Substitutions in a minibinder against a staphylococcal pathogenicity island protein

The target is a pathogenicity island protein from Staphylococcus.

Target sequence: MNKHKLKKEILNYIKNHKETSFVEIERIFEENGFDYKGDGAYTSGNHENVVFWLGWNEEAFDIVAELKHDGLIEMNICPPMYYLIDGKSLNLPIVKSKNIKTDHWLPVAFTAV

Starting binder: MTEEERKEYKKQARKKLEKENSPEELELMKEAAKGFKRKPASKLPSLGGKIDEDAYQKHDPEEVLNQ

Modelled complex:
């Protein structure tokens, strides 16, 4: 598996599809035969109990994290509809307030810088 | 669905998000999205230590678009 090739393909997709969801990236993984599934969770560092996505292994999350760290993409909140139109969302309540006590989903999407 | 249809649905959904949430709610969400960390699913009490099909909801995109 060629991480550099996959990372470039994902960046190119995001450049051409403003506000790309995690589900859209999963389709790119699947199309390339990349084993992305795992027990990892991508969560907020600023607020307790906020989950952006889950179910990926470290290598898969590294790709998105590296693109963000390199300043090539940004992550912004998005409507949950972005996930619904692609058929998959988290089975967690949506974030609406601070001081939540259980895990909640905050939908996000990626845009190229 | 065409790329043009996707763009239009996303545009309408974004307008709805901004209309249906107070400025305070939107700022909380934006602040939460500025920082991230990764952790194993075992550290998420709601998941019971493992990710399986119950962690997700499936949607029929055609039903979603026809609402």
């Amino acid at each position: 598996m060629n991480k550099h090739k996959l990372k470039k393909e994902i960046l190119n997709y995001i450049k051409n599809h403003k506000e790309t969801s995690f589900v859209e990236i999963e389709r790119i993984f699947e199309e390339n035969g990349f084993d992305y599934k795992g027990d990892g969770a991508y969560t907020s560092g600023n607020h307790e109990n906020v989950v952006f996505w889950l179910g990926w292994n470290e290598e898969a999350f590294d790709i998105v994290a590296e693109l963000k760290h390199d300043g090539l993409i940004e992550m912004n909140i998005c409507p949950p509809m972005y996930y619904l139109i692609d058929g998959k969302s988290l089975n967690l309540p949506i974030v609406k307030s601070k001081n939540i006590k259980t895990d909640h989903w905050l939908p996000v999407a990626f845009t190229a810088v | 669905m065409t790329e043009e249809e996707r763009k239009e649905y996303k545009k309408q959904a974004r307008k709805k998000l901004e209309k249906e949430n107070s400025p305070e709610e939107l700022e909380l969400m934006k602040e939460a999205a500025k920082g991230f960390k990764r952790k194993p699913a075992s550290k998420l009490p709601s998941l019971g230590g493992k990710i399986d099909e119950d962690a997700y909801q499936k949607h029929d995109p055609e039903e979603v678009l026809n609402q």

All structures and effects on binding described here are computed predictions, not measurements.

1. The substitution L17->F, in the binder's first helix, outperforms the starting design in silico and becomes the baseline, the design that later rounds build on until it is bettered. Leucine rests only on target P79, whereas phenylalanine spans I77, C78, P79 and P80. A broad ring probably covers this nonpolar, proline-rich stretch more fully.

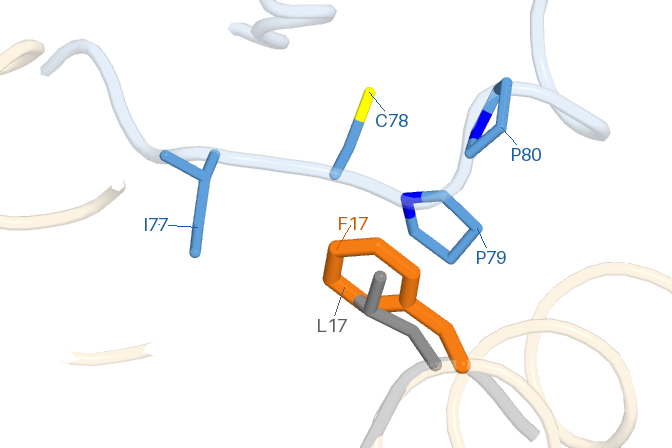
L17->F beside target I77, C78, P79 and P80, with the old side chain in gray, the new one in orange and target residues in blue. Here and below, any dashes link polar atoms that lie close in one sampled model; the text counts only contacts that most of the models share.

2. Together, F17->W and A33->W underperform the baseline in silico. W17 gives up target P80, and binder A13 loses target P79 and Y82. In the second helix, W33 presses against target F52, M75, I77 and L106, which alanine only grazed. Either tryptophan may be too bulky, despite the added contact at position 33.

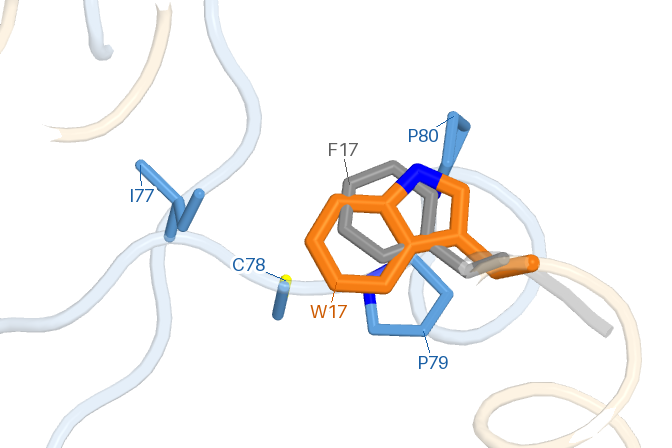
F17->W with target I77, C78, P79 and P80.

3. R38->I, in the first strand, roughly matches the baseline in silico and is not kept. Isoleucine still lies against target Y42 and F61, but replaces the salt bridge to D62 with simple packing. This suggests that a positive charge is dispensable here.

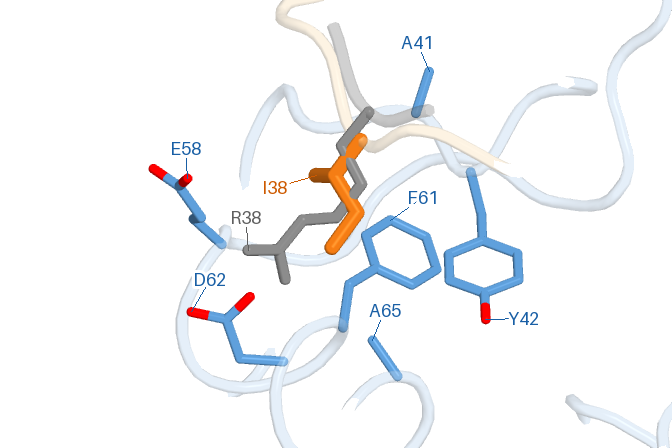
R38->I among target Y42, E58, F61 and D62.

4. The combination of Y9->L, K37->T and Y56->D underperforms by a wide margin in silico. In the second strand, Y56 had hydrogen-bonded to the backbone of target L54 and nestled against L54, K88 and L90; aspartate hardly reaches K88. L9, in the first helix, surrenders most of tyrosine's contact with target M81 and I85. T37 retains its backbone bonds to target T43 but leaves G45. Any of these losses could contribute.

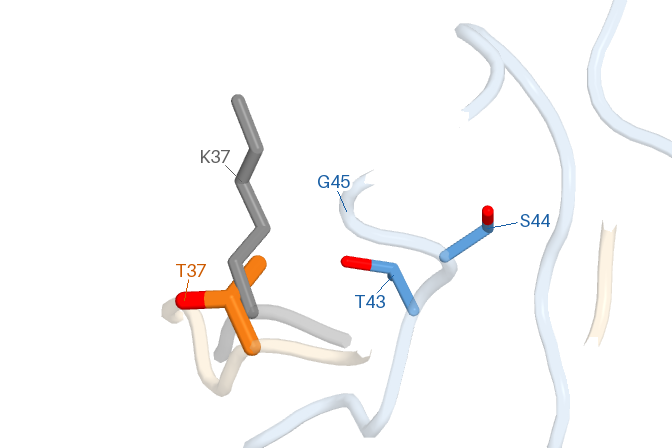
K37->T alongside target T43, S44 and G45.

5. With K10->R in the first helix, the design performs about the same in silico, so the baseline stands. Arginine keeps the salt bridge to target E24 and the hydrogen bond to the E19 backbone. It adds a bond to the target's K18 backbone while losing contact with I85, apparently an even trade.

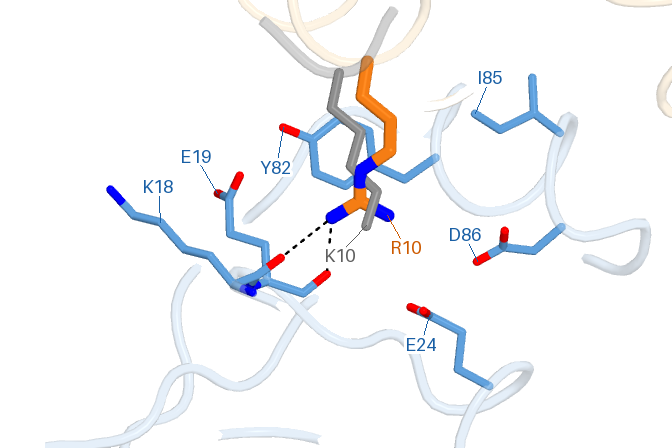
K10->R near target K18, E19, E24, Y82 and I85.

6. Pairing K39->R with Y56->D greatly underperforms the baseline in silico. In the first strand, R39 makes the same contacts with target A41 and T43 as lysine did, while D56 has no stable partner. Both rounds containing Y56->D fall sharply, which points to that substitution without isolating it. A short, charged side chain seems a poor replacement for a ring lying among target leucines.

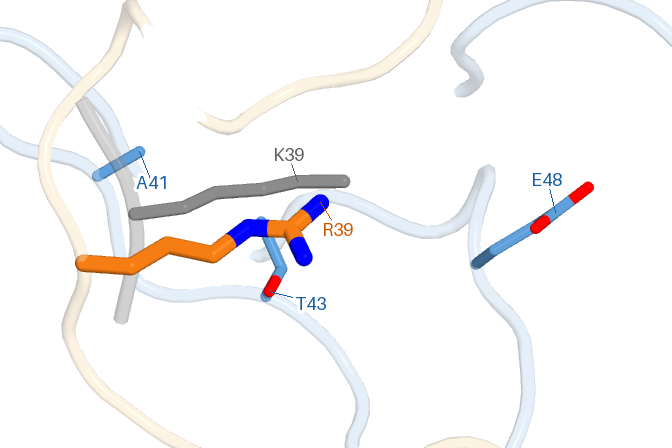
K39->R with target A41, T43 and E48.

7. A55->E, in the loop before the second strand, underperforms in silico. Alanine and glutamate make the same backbone hydrogen bond with target N91, so the local contacts do not explain the drop.

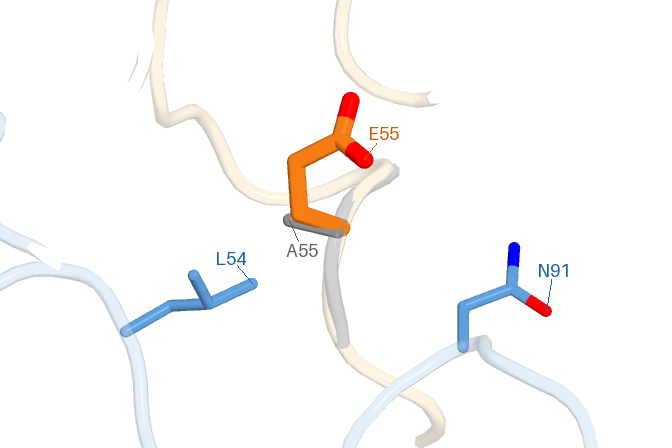
A55->E next to target L54 and N91.

8. A design carrying A41->R and K58->H underperforms the baseline in silico. R41, just past the first strand, adds a hydrogen bond to the backbone of target G38, and H58 in the second strand meets target K88. However, binder I51 loses its contacts with target D39, L54 and G55. Disturbing that loop packing may cost more than the new contacts provide.

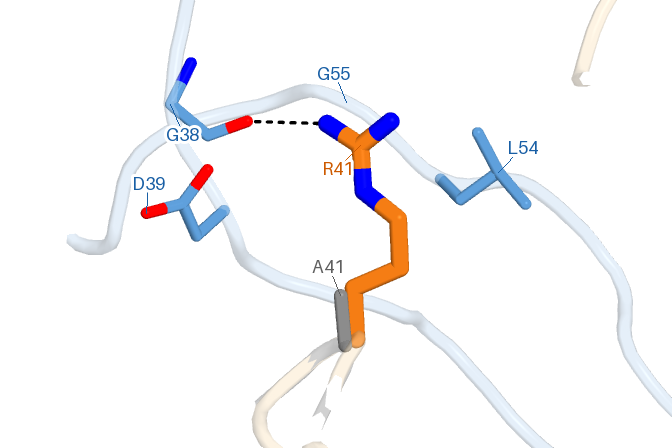
Binder A41->R with target G38, D39, L54 and G55.

9. A55->S and Q57->I jointly outperform in silico, and both enter the baseline. The backbone bonds from position 55 to target N91 and from position 57 to target S89 persist. Isoleucine still leans on N91, though without glutamine's side-chain hydrogen bond. The contacts offer no clear reason for the gain; one possibility is that a beta-branched residue steadies the second strand.

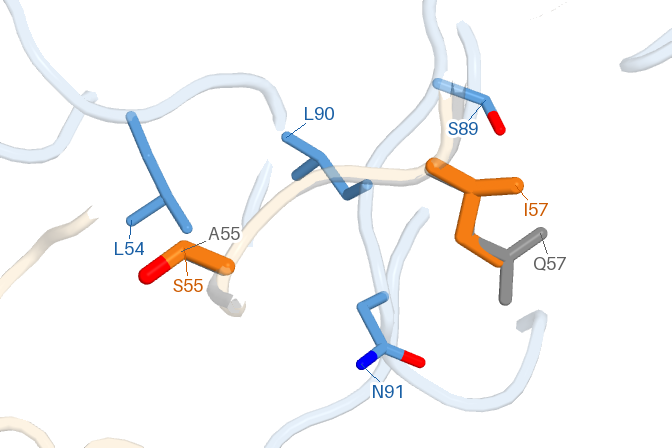
Q57->I and A55->S beside target L54, S89, L90 and N91.

10. On its own, F17->I underperforms the baseline in silico. Contact shrinks from the target's I77 to P80 stretch to P79 alone, as with the original leucine. Of the residues tried here, only phenylalanine reaches P80, which supports the idea that shape matters beyond hydrophobicity or size.

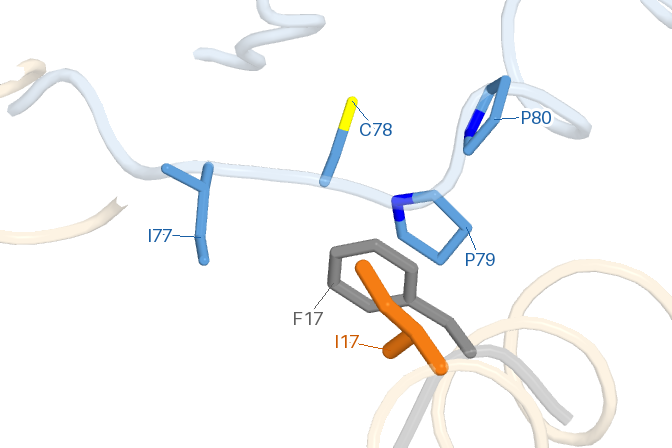
F17->I against target I77, C78, P79 and P80.

11. In silico, I57->V, K58->V and H59->Q together underperform. The valines in the second strand make much the same contacts as their predecessors. Q59, just beyond it, keeps the backbone bond to target G87 but loses histidine's packing against L84, G87 and K88 and its hydrogen bond to S89. Losing the ring is the likeliest cause, although it is not tested alone.

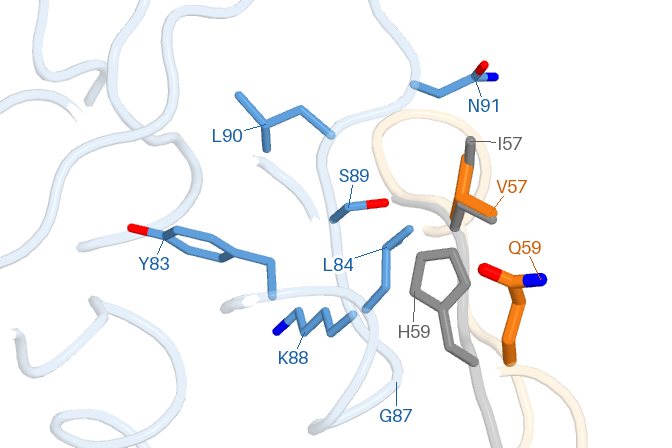
I57->V and H59->Q with target L84, G87, K88, S89 and N91.

12. The pair R14->N and E25->D underperforms the baseline in silico. In the first helix, N14 stays on target P79 and gains a hydrogen bond to Y82, but forfeits the salt bridge to target E19. Position 25, in the second helix, only brushes target K96 either way, so the missing charge pair is the more plausible explanation.

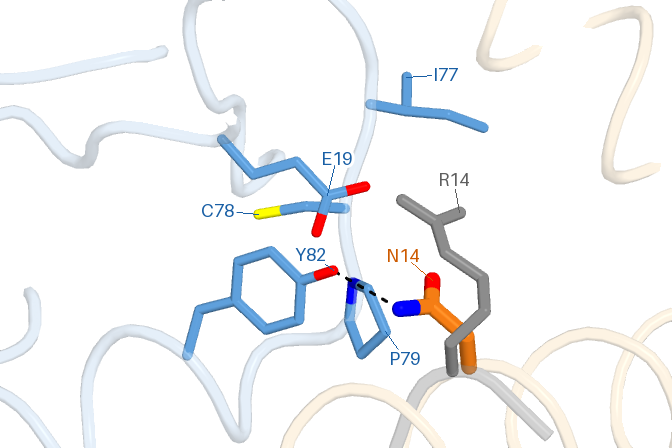
R14->N near target E19, P79 and Y82.

13. L26->V, in the second helix, is about level with the baseline in silico and is not carried forward. Both side chains merely skim target I77, consistent with a peripheral position that tolerates a small change.

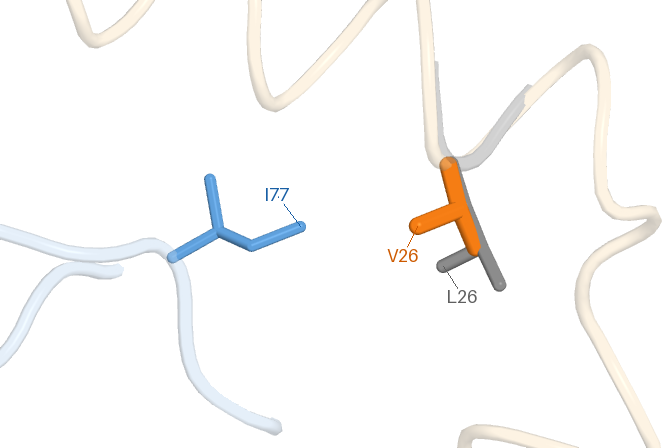
L26->V beside target I77.

14. Combined, K10->R, L28->F and R38->F outperform in silico and form the new baseline. In the second helix, F28 adds target H47 and V95 to leucine's contacts with S97 and K98. F38 gives up salt bridges to target E58 and D62 and contact with Y42, and sits against G40, E58 and F61. R10 again bonds to the target's K18 backbone. Since K10->R alone is neutral in round 5, the gain probably comes from one or both rings.

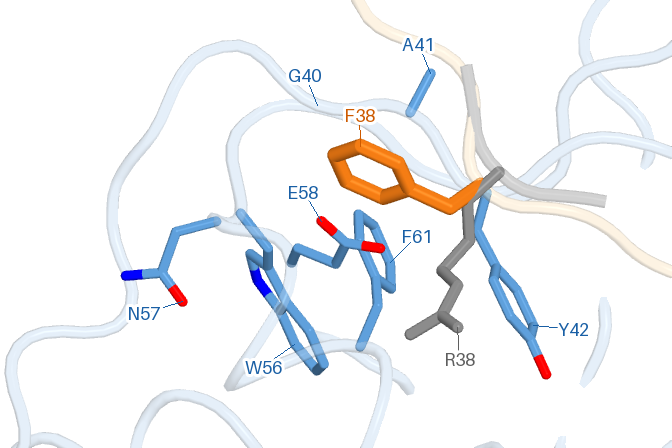
R38->F among target G40, Y42, E58 and F61.

15. With K16->M, F28->H and A33->M, the design underperforms heavily in silico. M16, in the first helix, loses lysine's contact with target M81, and the smaller, more polar H28 lets go of target H47 and V95. M33 extends beyond target F52 to M75, N76 and I77, while binder F36 loses F52, perhaps through crowding. The damage cannot be assigned to a single substitution.

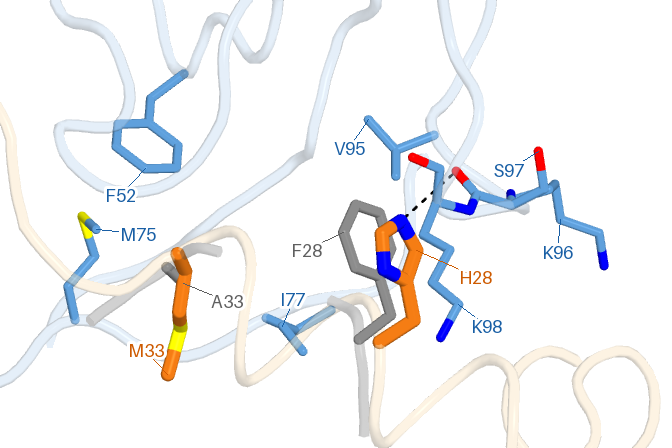
F28->H and A33->M with target F52, M75, I77, V95, S97 and K98.

16. R14->A plus A41->I underperforms the baseline in silico. I41 preserves the backbone bond and packing with target D39, whereas A14 loses the salt bridge to target E19 and scarcely reaches P79. As in round 12, a long, positive side chain appears useful at position 14, though neither round changes it alone.

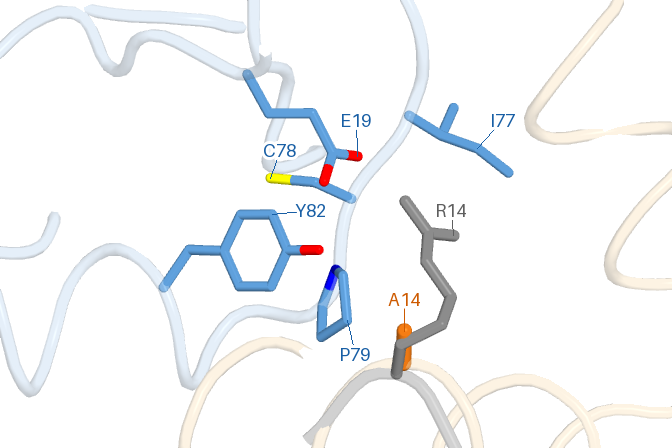
R14->A near target E19, P79 and Y82.

17. F36->Y and F38->R, both in the first strand, come out about even in silico, leaving the baseline unchanged. Y36 holds target Y42 and K68 but loses F52 and A65, while R38 restores the salt bridges to target E58 and D62. Both substitutions may be neutral, or they may cancel. If they are neutral, F28 is the likelier source of the gain in round 14.

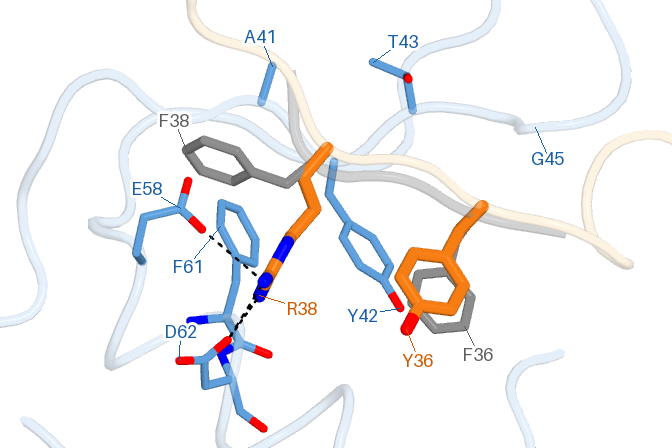
F36->Y and F38->R with target Y42, E58, F61 and D62.

18. The set K37->S, K39->S and I51->R underperforms the baseline severely in silico. The serines maintain the first strand's backbone bonds but lose the lysines' packing against target G45 and T43. R51 finds no lasting contact, whereas isoleucine sat against target D39, L54 and G55. Backbone pairing seems insufficient without the side-chain packing around it.

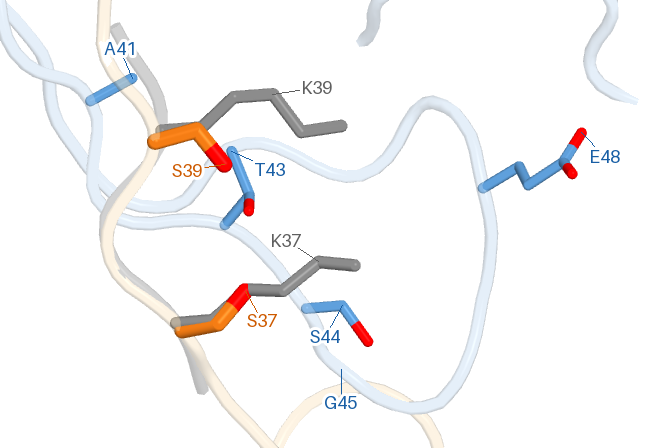
K37->S and K39->S alongside target A41, T43, G45 and E48.

The best design is the baseline from round 14, which far outperforms the start in silico. It carries K10->R, L17->F, L28->F, R38->F, A55->S and Q57->I.

Final binder: MTEEERKEYRKQARKKFEKENSPEELEFMKEAAKGFKFKPASKLPSLGGKIDEDSYIKHDPEEVLNQ

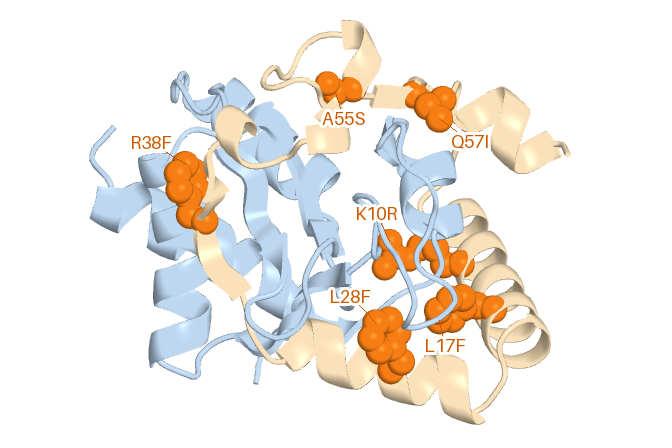
The whole final complex, with the target in pale blue, the binder in pale orange and the side chains that differ from the start as orange spheres.

The predictions favor a binder that pairs its backbone with two stretches of the target, D39 to G45 and G87 to N91, and lays ring side chains on the surrounding surface. The clearest preference is for phenylalanine at binder position 17, covering target I77 to P80. Evidence from combined substitutions also favors F28 against target H47 and V95, Y56 against target L54, K88 and L90, and H59 beside target L84 and S89. It likewise supports a nonpolar I51 near target L54, R14 paired with target E19, and S55 together with I57. There is more freedom at binder position 10, which takes lysine or arginine, and at 38, where arginine, isoleucine and phenylalanine all reach target F61.

The predictions disfavor leucine or isoleucine at binder position 17 and glutamate at 55. They also weigh against designs with aspartate at 56, a large residue at 33, or short side chains at 37 and 39, although those changes appear only alongside others. Overall, they favor preserving the existing nonpolar packing over adding contacts that displace it.